# Minibinder design against a Legionellales methyltransferase

The target is a methyltransferase family protein from Legionellales, possibly a single domain of it. The binding site spans several of its strands and the neighbouring helices and loops, a surface with many aliphatic and aromatic side chains.

Target sequence: MARSRGINVIKGVAESLPFLDQQFDYVLFGTVMCFLEDPLPALLEAKRVLKPNGTLIIGMLDKNSKLVKSYEARKENPFYRDAHFFAVNEILILLHEAHFKEKEIYQTIFARLEDIKQPEIVKPGYGEGGYVIISAQPRL

The starting minibinder has 67 residues and meets the site with two helices, two strands and their loops.

Starting sequence: MSALEALALALRLVFGVDEDDDEETRRRTITQSARRGYRAMGAPGDRIVAQPPIDPDGRVFAVALPR

Here is the predicted structure of the unmutated complex.
Amino acid sequence: MARSRGINVIKGVAESLPFLDQQFDYVLFGTVMCFLEDPLPALLEAKRVLKPNGTLIIGMLDKNSKLVKSYEARKENPFYRDAHFFAVNEILILLHEAHFKEKEIYQTIFARLEDIKQPEIVKPGYGEGGYVIISAQPRL
Amino acid sequence: MSALEALALALRLVFGVDEDDDEETRRRTITQSARRGYRAMGAPGDRIVAQPPIDPDGRVFAVALPR
């Protein structure tokens, strides 16, 4: 439970955020894309609760990475078989449909999780890293 | 603030990590978040939507994470 630091924890889903319009400077979706059958409602909710000059940050598992492909290959685990992995390009298209413009894209996690012994490097772009960070801002 | 700085700050606010905001700490926070994300794939269900405390510069965050 994340209550130990006075954080307000509200149960909810990204597709229906329990907040009013234009309240936040930042919205973070940390590893939520793969649990959504359709990310578009969540992106629209992010836009709704962001201030006009706010920023959406998405941390996501990249379907095109070797790491996610290895998890997709683990068919004996029903949770990994049923996850909805997205490629970064698919999310960029949906961001545009939700009236966002992406600003920055970074990738990280270049080894199997069991092989990571120190903080991984972070570099611009996507296509290799198993975890991708995207920032985007509302458009008119 | 860069996307990496914003992500790391949001995660430190949510999880209560009291460390210096430098490049190595940021990388560690991001690596840990990615590992947490991969671990969460084995537990679909409710997602936590948290509103962490306002950061020192007065910015307001909403954060959606897997449980």

All structures and outcomes here are computed rather than measured, with each effect judged from a model of the interface. Every variant is built on, and compared with, the baseline, meaning the best design so far. Replacements are always in the binder, and target residues are labelled as such.

## 1. P44M and A50V

P44M with A50V gives a large predicted loss. In the baseline, loop residue P44 rests on target F79, while A50 in the first strand only grazes target I7 and N8. The variant cannot be placed reliably on the target, so its contacts offer no explanation. Losing proline's rigidity may unsettle the loop.

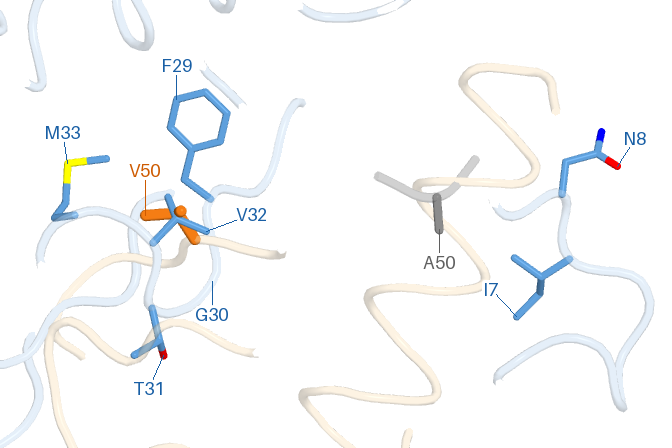
A50V laid onto the baseline pose near target I7, N8 and F29, with the old side chain gray, the new one orange and target residues blue. Dashes in these pictures mark polar contacts in a single prediction; some don't hold up in repeat predictions, and the text doesn't count them.

## 2. M41W, P44L and I48Q

Predicted affinity falls sharply with M41W, P44L and I48Q. The flexible loop residue M41 lies against target L61, Y71, Y80 and F85. Tryptophan keeps only Y80 of these, turning to target F35, F79 and A83, perhaps because its rigid ring cannot fit the same space. L44 gives up target F79, and polar Q48 hardly reaches target V9, where isoleucine packed.

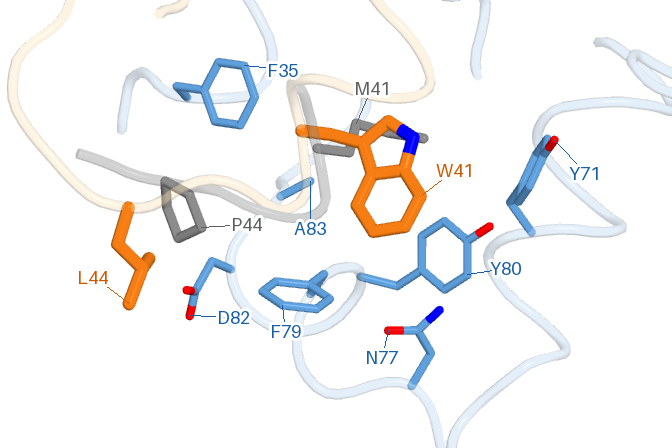
M41W and P44L with target F35, Y71, F79, Y80 and A83.

## 3. L4P, G37S and Q51I

Combining L4P, G37S and Q51I brings a predicted loss. P4 keeps leucine's contacts with target Y106, V122 and I133, although proline may strain the first helix. S37 adds a hydrogen bond to target T31. I51 touches target I7 but loses glutamine's backbone bond to target N8 and its packing on target F19 and F24, which may outweigh the new bond.

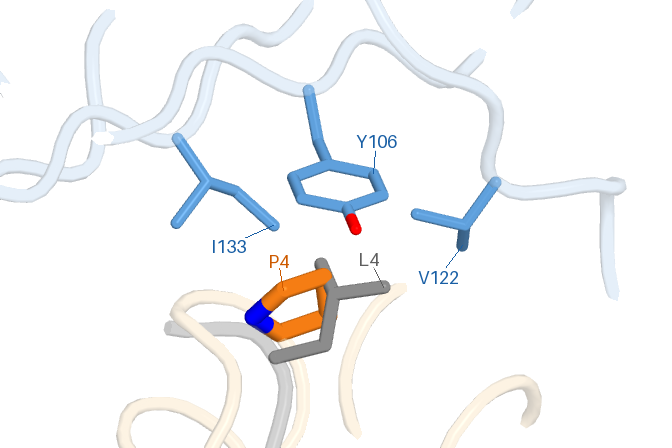
L4P beside target Y106, V122 and I133.

## 4. I48P, V60R and A62L

Predicted affinity rises with I48P, V60R and A62L. Position 48 moves from target V9 to target V32 and F35. In the second strand, R60 retains valine's contact with target F24 and its backbone bonds to target D25 and Y26. L62 keeps the pairing with target Y26 and L28, and extends alanine's packing on target F19 and F24 to L17 and V27.

Fuller occupation of this hydrophobic pocket is a plausible cause, though no replacement is tested alone. All three enter the baseline.

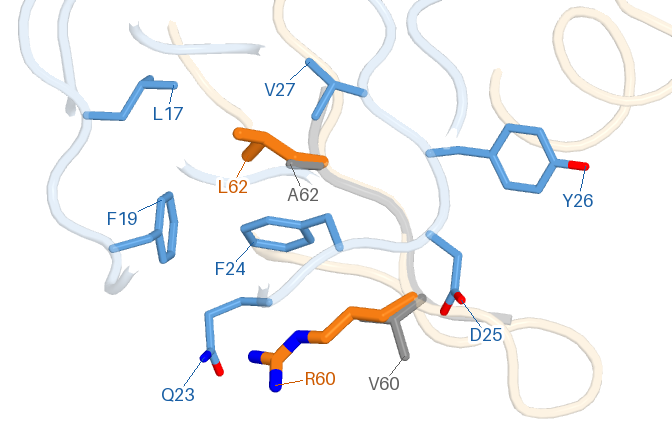
A62L and V60R with target L17, F19, F24, D25 and V27.

## 5. L4F and R28I

L4F with R28I produces a large predicted loss. F4 contacts target Y106 and V122 as leucine does, and I28 in the second helix still meets target P119. Further along that helix, binder Y38 loses its packing and hydrogen bond at target G130. The damage may therefore be indirect, through a change in how the helix sits.

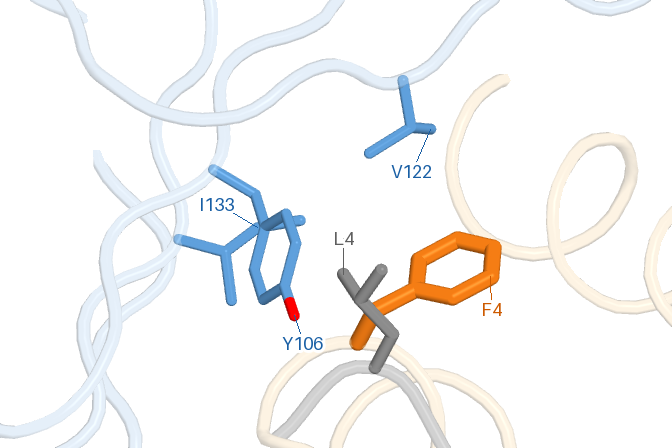
L4F next to target Y106, V122 and I133.

## 6. A3L, L11I and M41D

With A3L, L11I and M41D, predicted affinity drops steeply. In the baseline, A3 packs against target E104 and bonds to it through the backbone, L11 has no consistent partner, and M41 touches target L61, Y80 and F85. No dependable pose emerges for the variant. Aspartate's charge seems ill suited to methionine's hydrophobic surroundings, but its share of the loss is unknown.

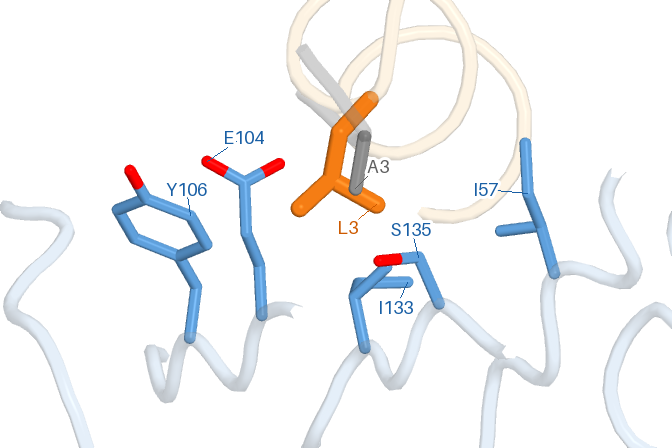
A3L with target E104, Y106 and S135.

## 7. T31S, P48V and L65H

A large predicted loss follows T31S, P48V and L65H. Binder T31 packs against target I109 and P119 and hydrogen-bonds to the backbone of target E120. Serine, lacking the methyl group, barely reaches them. V48 loses proline's fit against target V32 and F35, and H65 only brushes target G30, where leucine packed. Contact thins at every edited position, which probably explains the result.

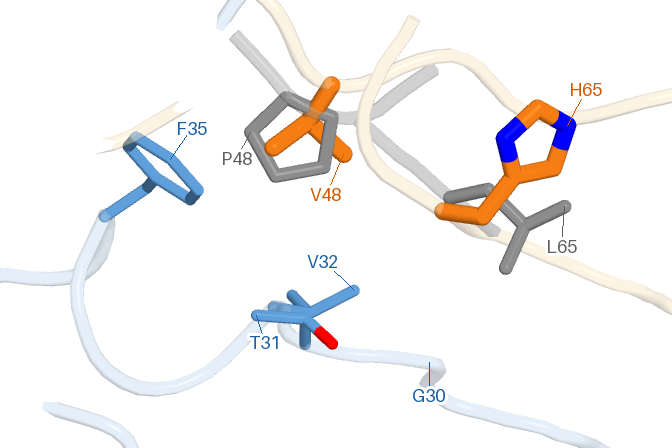
P48V and L65H near target G30, T31, V32 and F35.

## 8. R28N and L62Q

Predicted affinity falls a long way with R28N and L62Q. The baseline rests R28 on target P119 and sets L62 among target L17, F19, F24 and V27. The variant's pose is too uncertain to read. Glutamine would put a polar amide in a greasy pocket, a likely cost, and the shorter asparagine may also contribute.

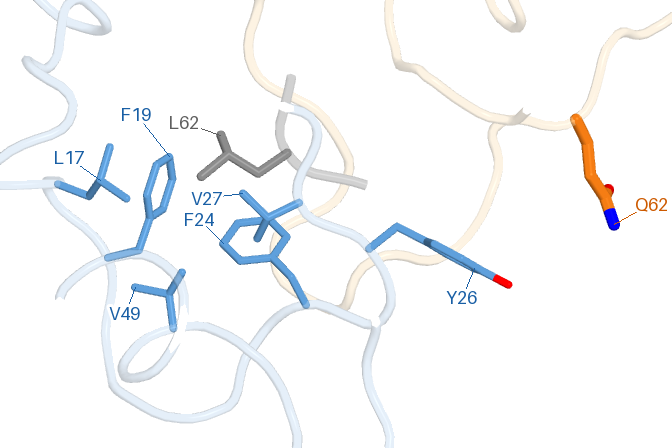
L62Q laid onto the baseline pose among target L17, F19, F24 and V27.

## 9. L4F and L62F

Pairing L4F with L62F lowers predicted affinity. Both phenylalanines keep the partners of the leucines they replace: target Y106 and V122 at position 4, and the pocket and backbone bonds at 62. The contacts do not explain the loss, though the rings may fit less comfortably. L4F does worse alongside R28I, hinting that R28I carries a cost of its own.

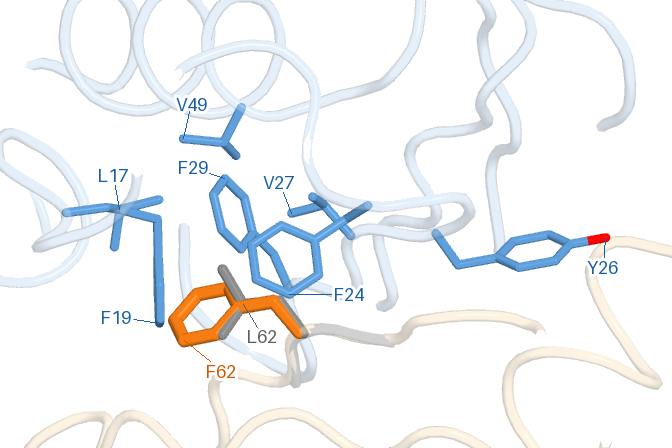
L62F among target L17, F19, F24, V27 and F29.

## 10. L4N, A50Q and Q51I

L4N, A50Q and Q51I together give a large predicted loss. In this baseline A50 only skims target G12 and Q51 has no regular partner, whereas L4 packs against target Y106 and V122. Putting a polar asparagine on that nonpolar patch may be costly, but the variant has no trustworthy pose to confirm it.

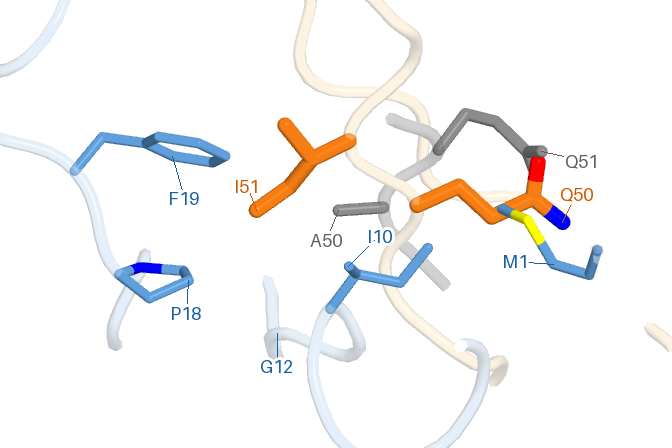
A50Q and Q51I laid onto the baseline pose near target I10, G12, P18 and F19.

## 11. A50T and F61Y

A50T with F61Y leaves predicted affinity about level. T50 makes a hydrogen bond to the backbone of target I10 that alanine lacks. In the second strand, Y61 lies against target Y26 just as phenylalanine does, so the added hydroxyl appears tolerated. The extra bond brings no net benefit, and the baseline stays.

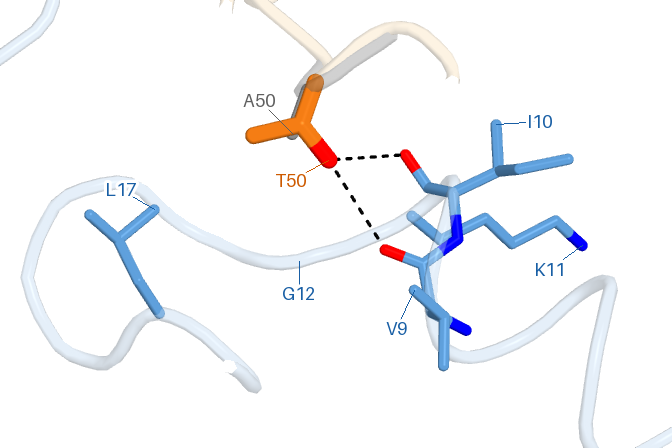
A50T with target V9, I10, K11 and G12.

## 12. S2Y, G58R and R60K

Predicted affinity declines heavily with S2Y, G58R and R60K. Loop positions 2 and 58 remain at the fringe of target E104 and D25, respectively. K60 preserves arginine's contact with target F24 and its backbone bonds. These contacts leave the loss unexplained, although the loop may need glycine's backbone freedom.

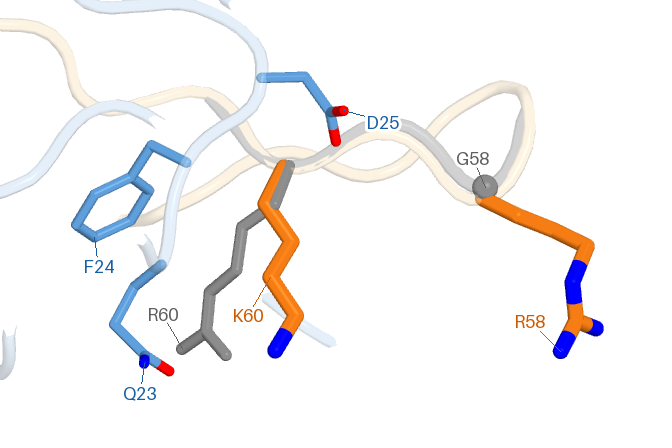
R60K and G58R beside target Q23, F24 and D25.

## 13. L7A and A64V

L7A with A64V yields a predicted gain. In the first helix, A7 gives up leucine's packing on target L28 and I133, but binder L11 and I30 now contact those residues, respectively. V64 keeps the backbone bonds to target L28 and G30 and the packing on target F29, and also reaches target V32.

Valine suits a strand and adds nonpolar surface, while alanine may let the helices settle closer. Their contributions cannot be separated, and both join the baseline.

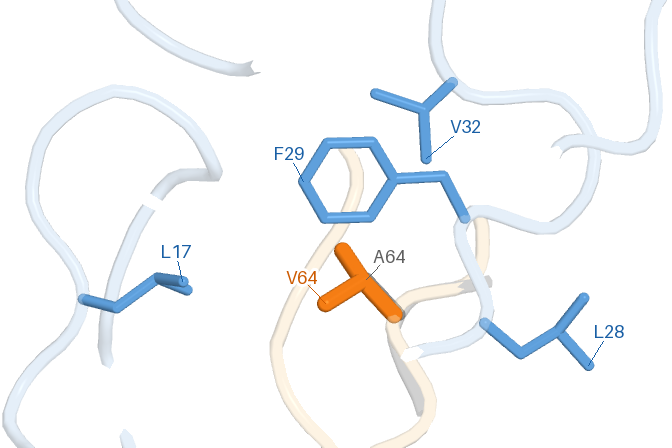
A64V with target L17, L28, F29 and V32.

## 14. S2T and A34V

S2T with A34V causes a large predicted loss. Position 2 still scarcely meets target E104. V34, in the second helix, keeps alanine's contacts with target I109 and Y131, but the binder shifts, and its Y38 loses target V68 and G130. The branched valine may be too bulky for the gap under the helix.

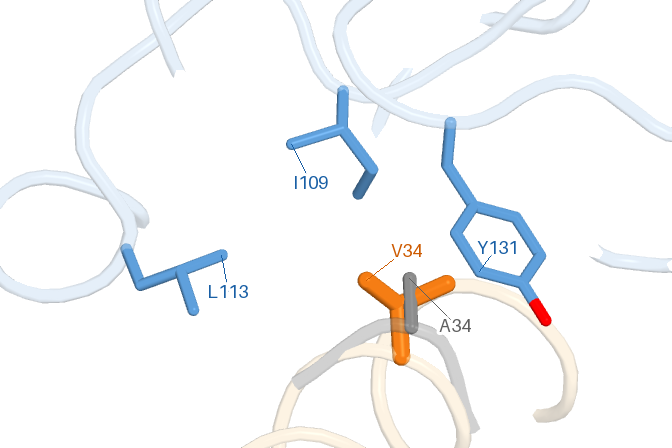
A34V against target I109, L113 and Y131.

## 15. D46L and L65Y

Predicted affinity is essentially unchanged by D46L and L65Y. In the loop, L46 packs against target F35, which aspartate barely reaches. Y65 covers target G30 as leucine does. The added hydrophobic contact gives no net advantage, and neither replacement is kept.

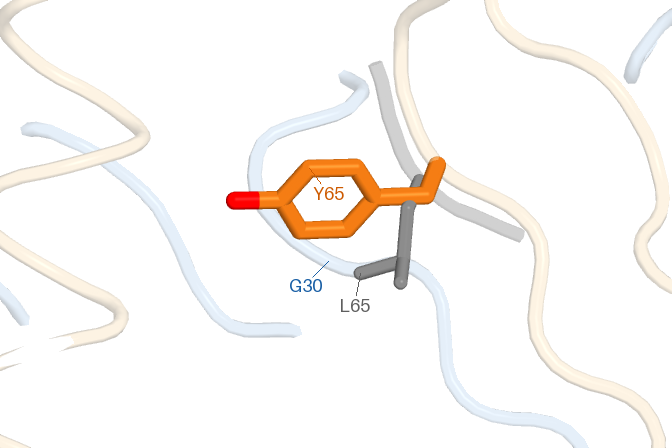
L65Y beside target G30.

## 16. A34P, P48R and F61W

A34P, P48R and F61W send predicted affinity sharply down. P34 leaves target I109 and Y131 for L113, and R48 abandons target V32 and F35. W61 spreads from target Y26 onto L28 and I57, but the pose shifts and binder R27 loses its bond to the backbone of target P119. A proline within the second helix could well distort it.

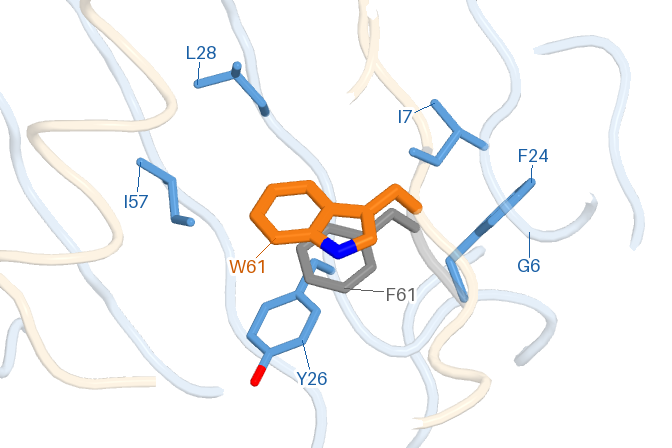
F61W with target Y26, L28 and I57.

## 17. A34V and Y38I

The predicted loss from A34V with Y38I is large. V34 again touches target I109 and Y131. Binder Y38 sits among target L61, L67, V68, Y71 and L113 and hydrogen-bonds to the backbone of target G130. Shorter and lacking a hydroxyl, isoleucine loses target L67, V68 and G130, while gaining a backbone bond to target Y80. The other A34V variant also fares badly, so Y38I cannot take all the blame.

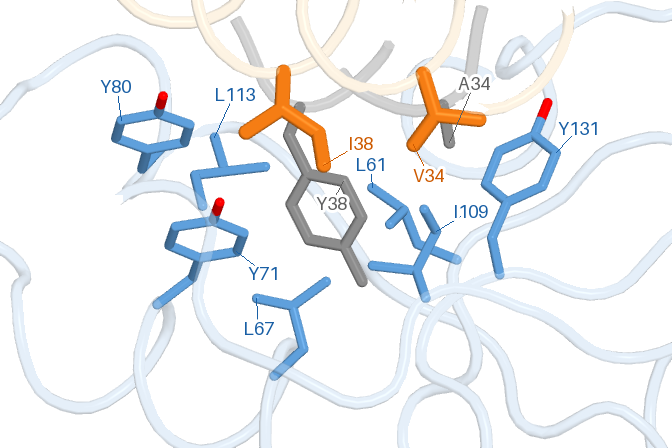
Y38I and A34V with target L61, L67, Y71, I109 and Y131.

## 18. G37T and A50F

Predicted affinity falls substantially with G37T and A50F. T37 packs against target T31 and L61, where glycine makes little contact. F50, unlike the barely engaged alanine, spreads over target I10 through V13 and L17 through F19, and forms a backbone bond with target I10. However, binder R35 loses its bond to the backbone of target L113. Added bulk may displace the second helix despite the wider contact.

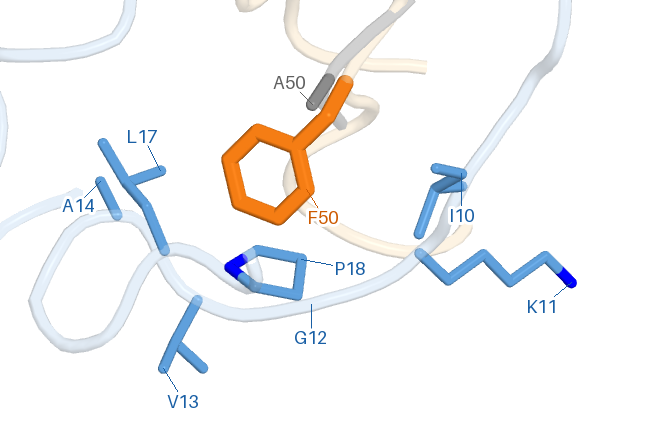
A50F with target I10, G12, V13, L17 and P18.

## The resulting design

The best design is variant 13, carrying L7A, I48P, V60R, A62L and A64V. It shows a large predicted gain over the start, and its interface is modelled with confidence.

Final sequence: MSALEAAALALRLVFGVDEDDDEETRRRTITQSARRGYRAMGAPGDRPVAQPPIDPDGRRFLVVLPR

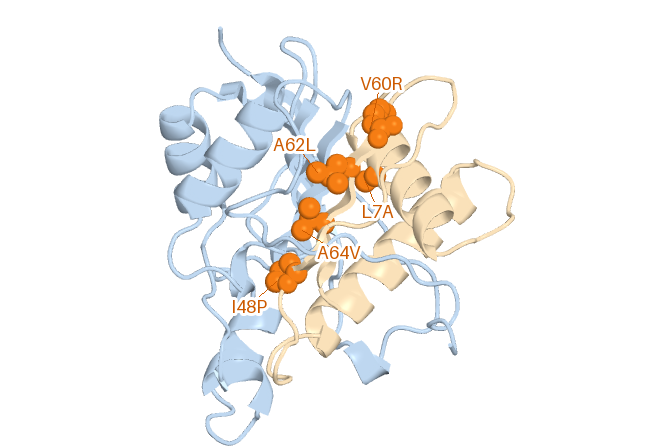
The final complex, with the target pale blue, the binder pale orange and side chains that differ from the start as orange spheres.

## What the target wants from a binder

The predictions favor a binder strand, here positions 60 to 64, that pairs with the target backbone from D25 to G30 and carries medium-sized aliphatic side chains. Leucine at 62 fills the pocket of target L17, F19, F24 and V27, while valine at 64 and proline at 48 meet target V32. Position 61 accepts phenylalanine or tyrosine against target Y26.

On the second helix, they favor tyrosine at 38 for both its ring and its bond to target G130, alanine at 34, glycine at 37, and threonine at 31 and arginines at 27, 28 and 35 along the target stretch from L113 to E120. Leucine at 4, a small residue at 7 and methionine at 41 complete the preferred set.

The models argue against bulk or proline at 34, polar groups at 4 or 62, a charge or large ring at 41, and extra contacts that come at the expense of the second helix. Because replacements are tested in groups, each of these preferences is an inference.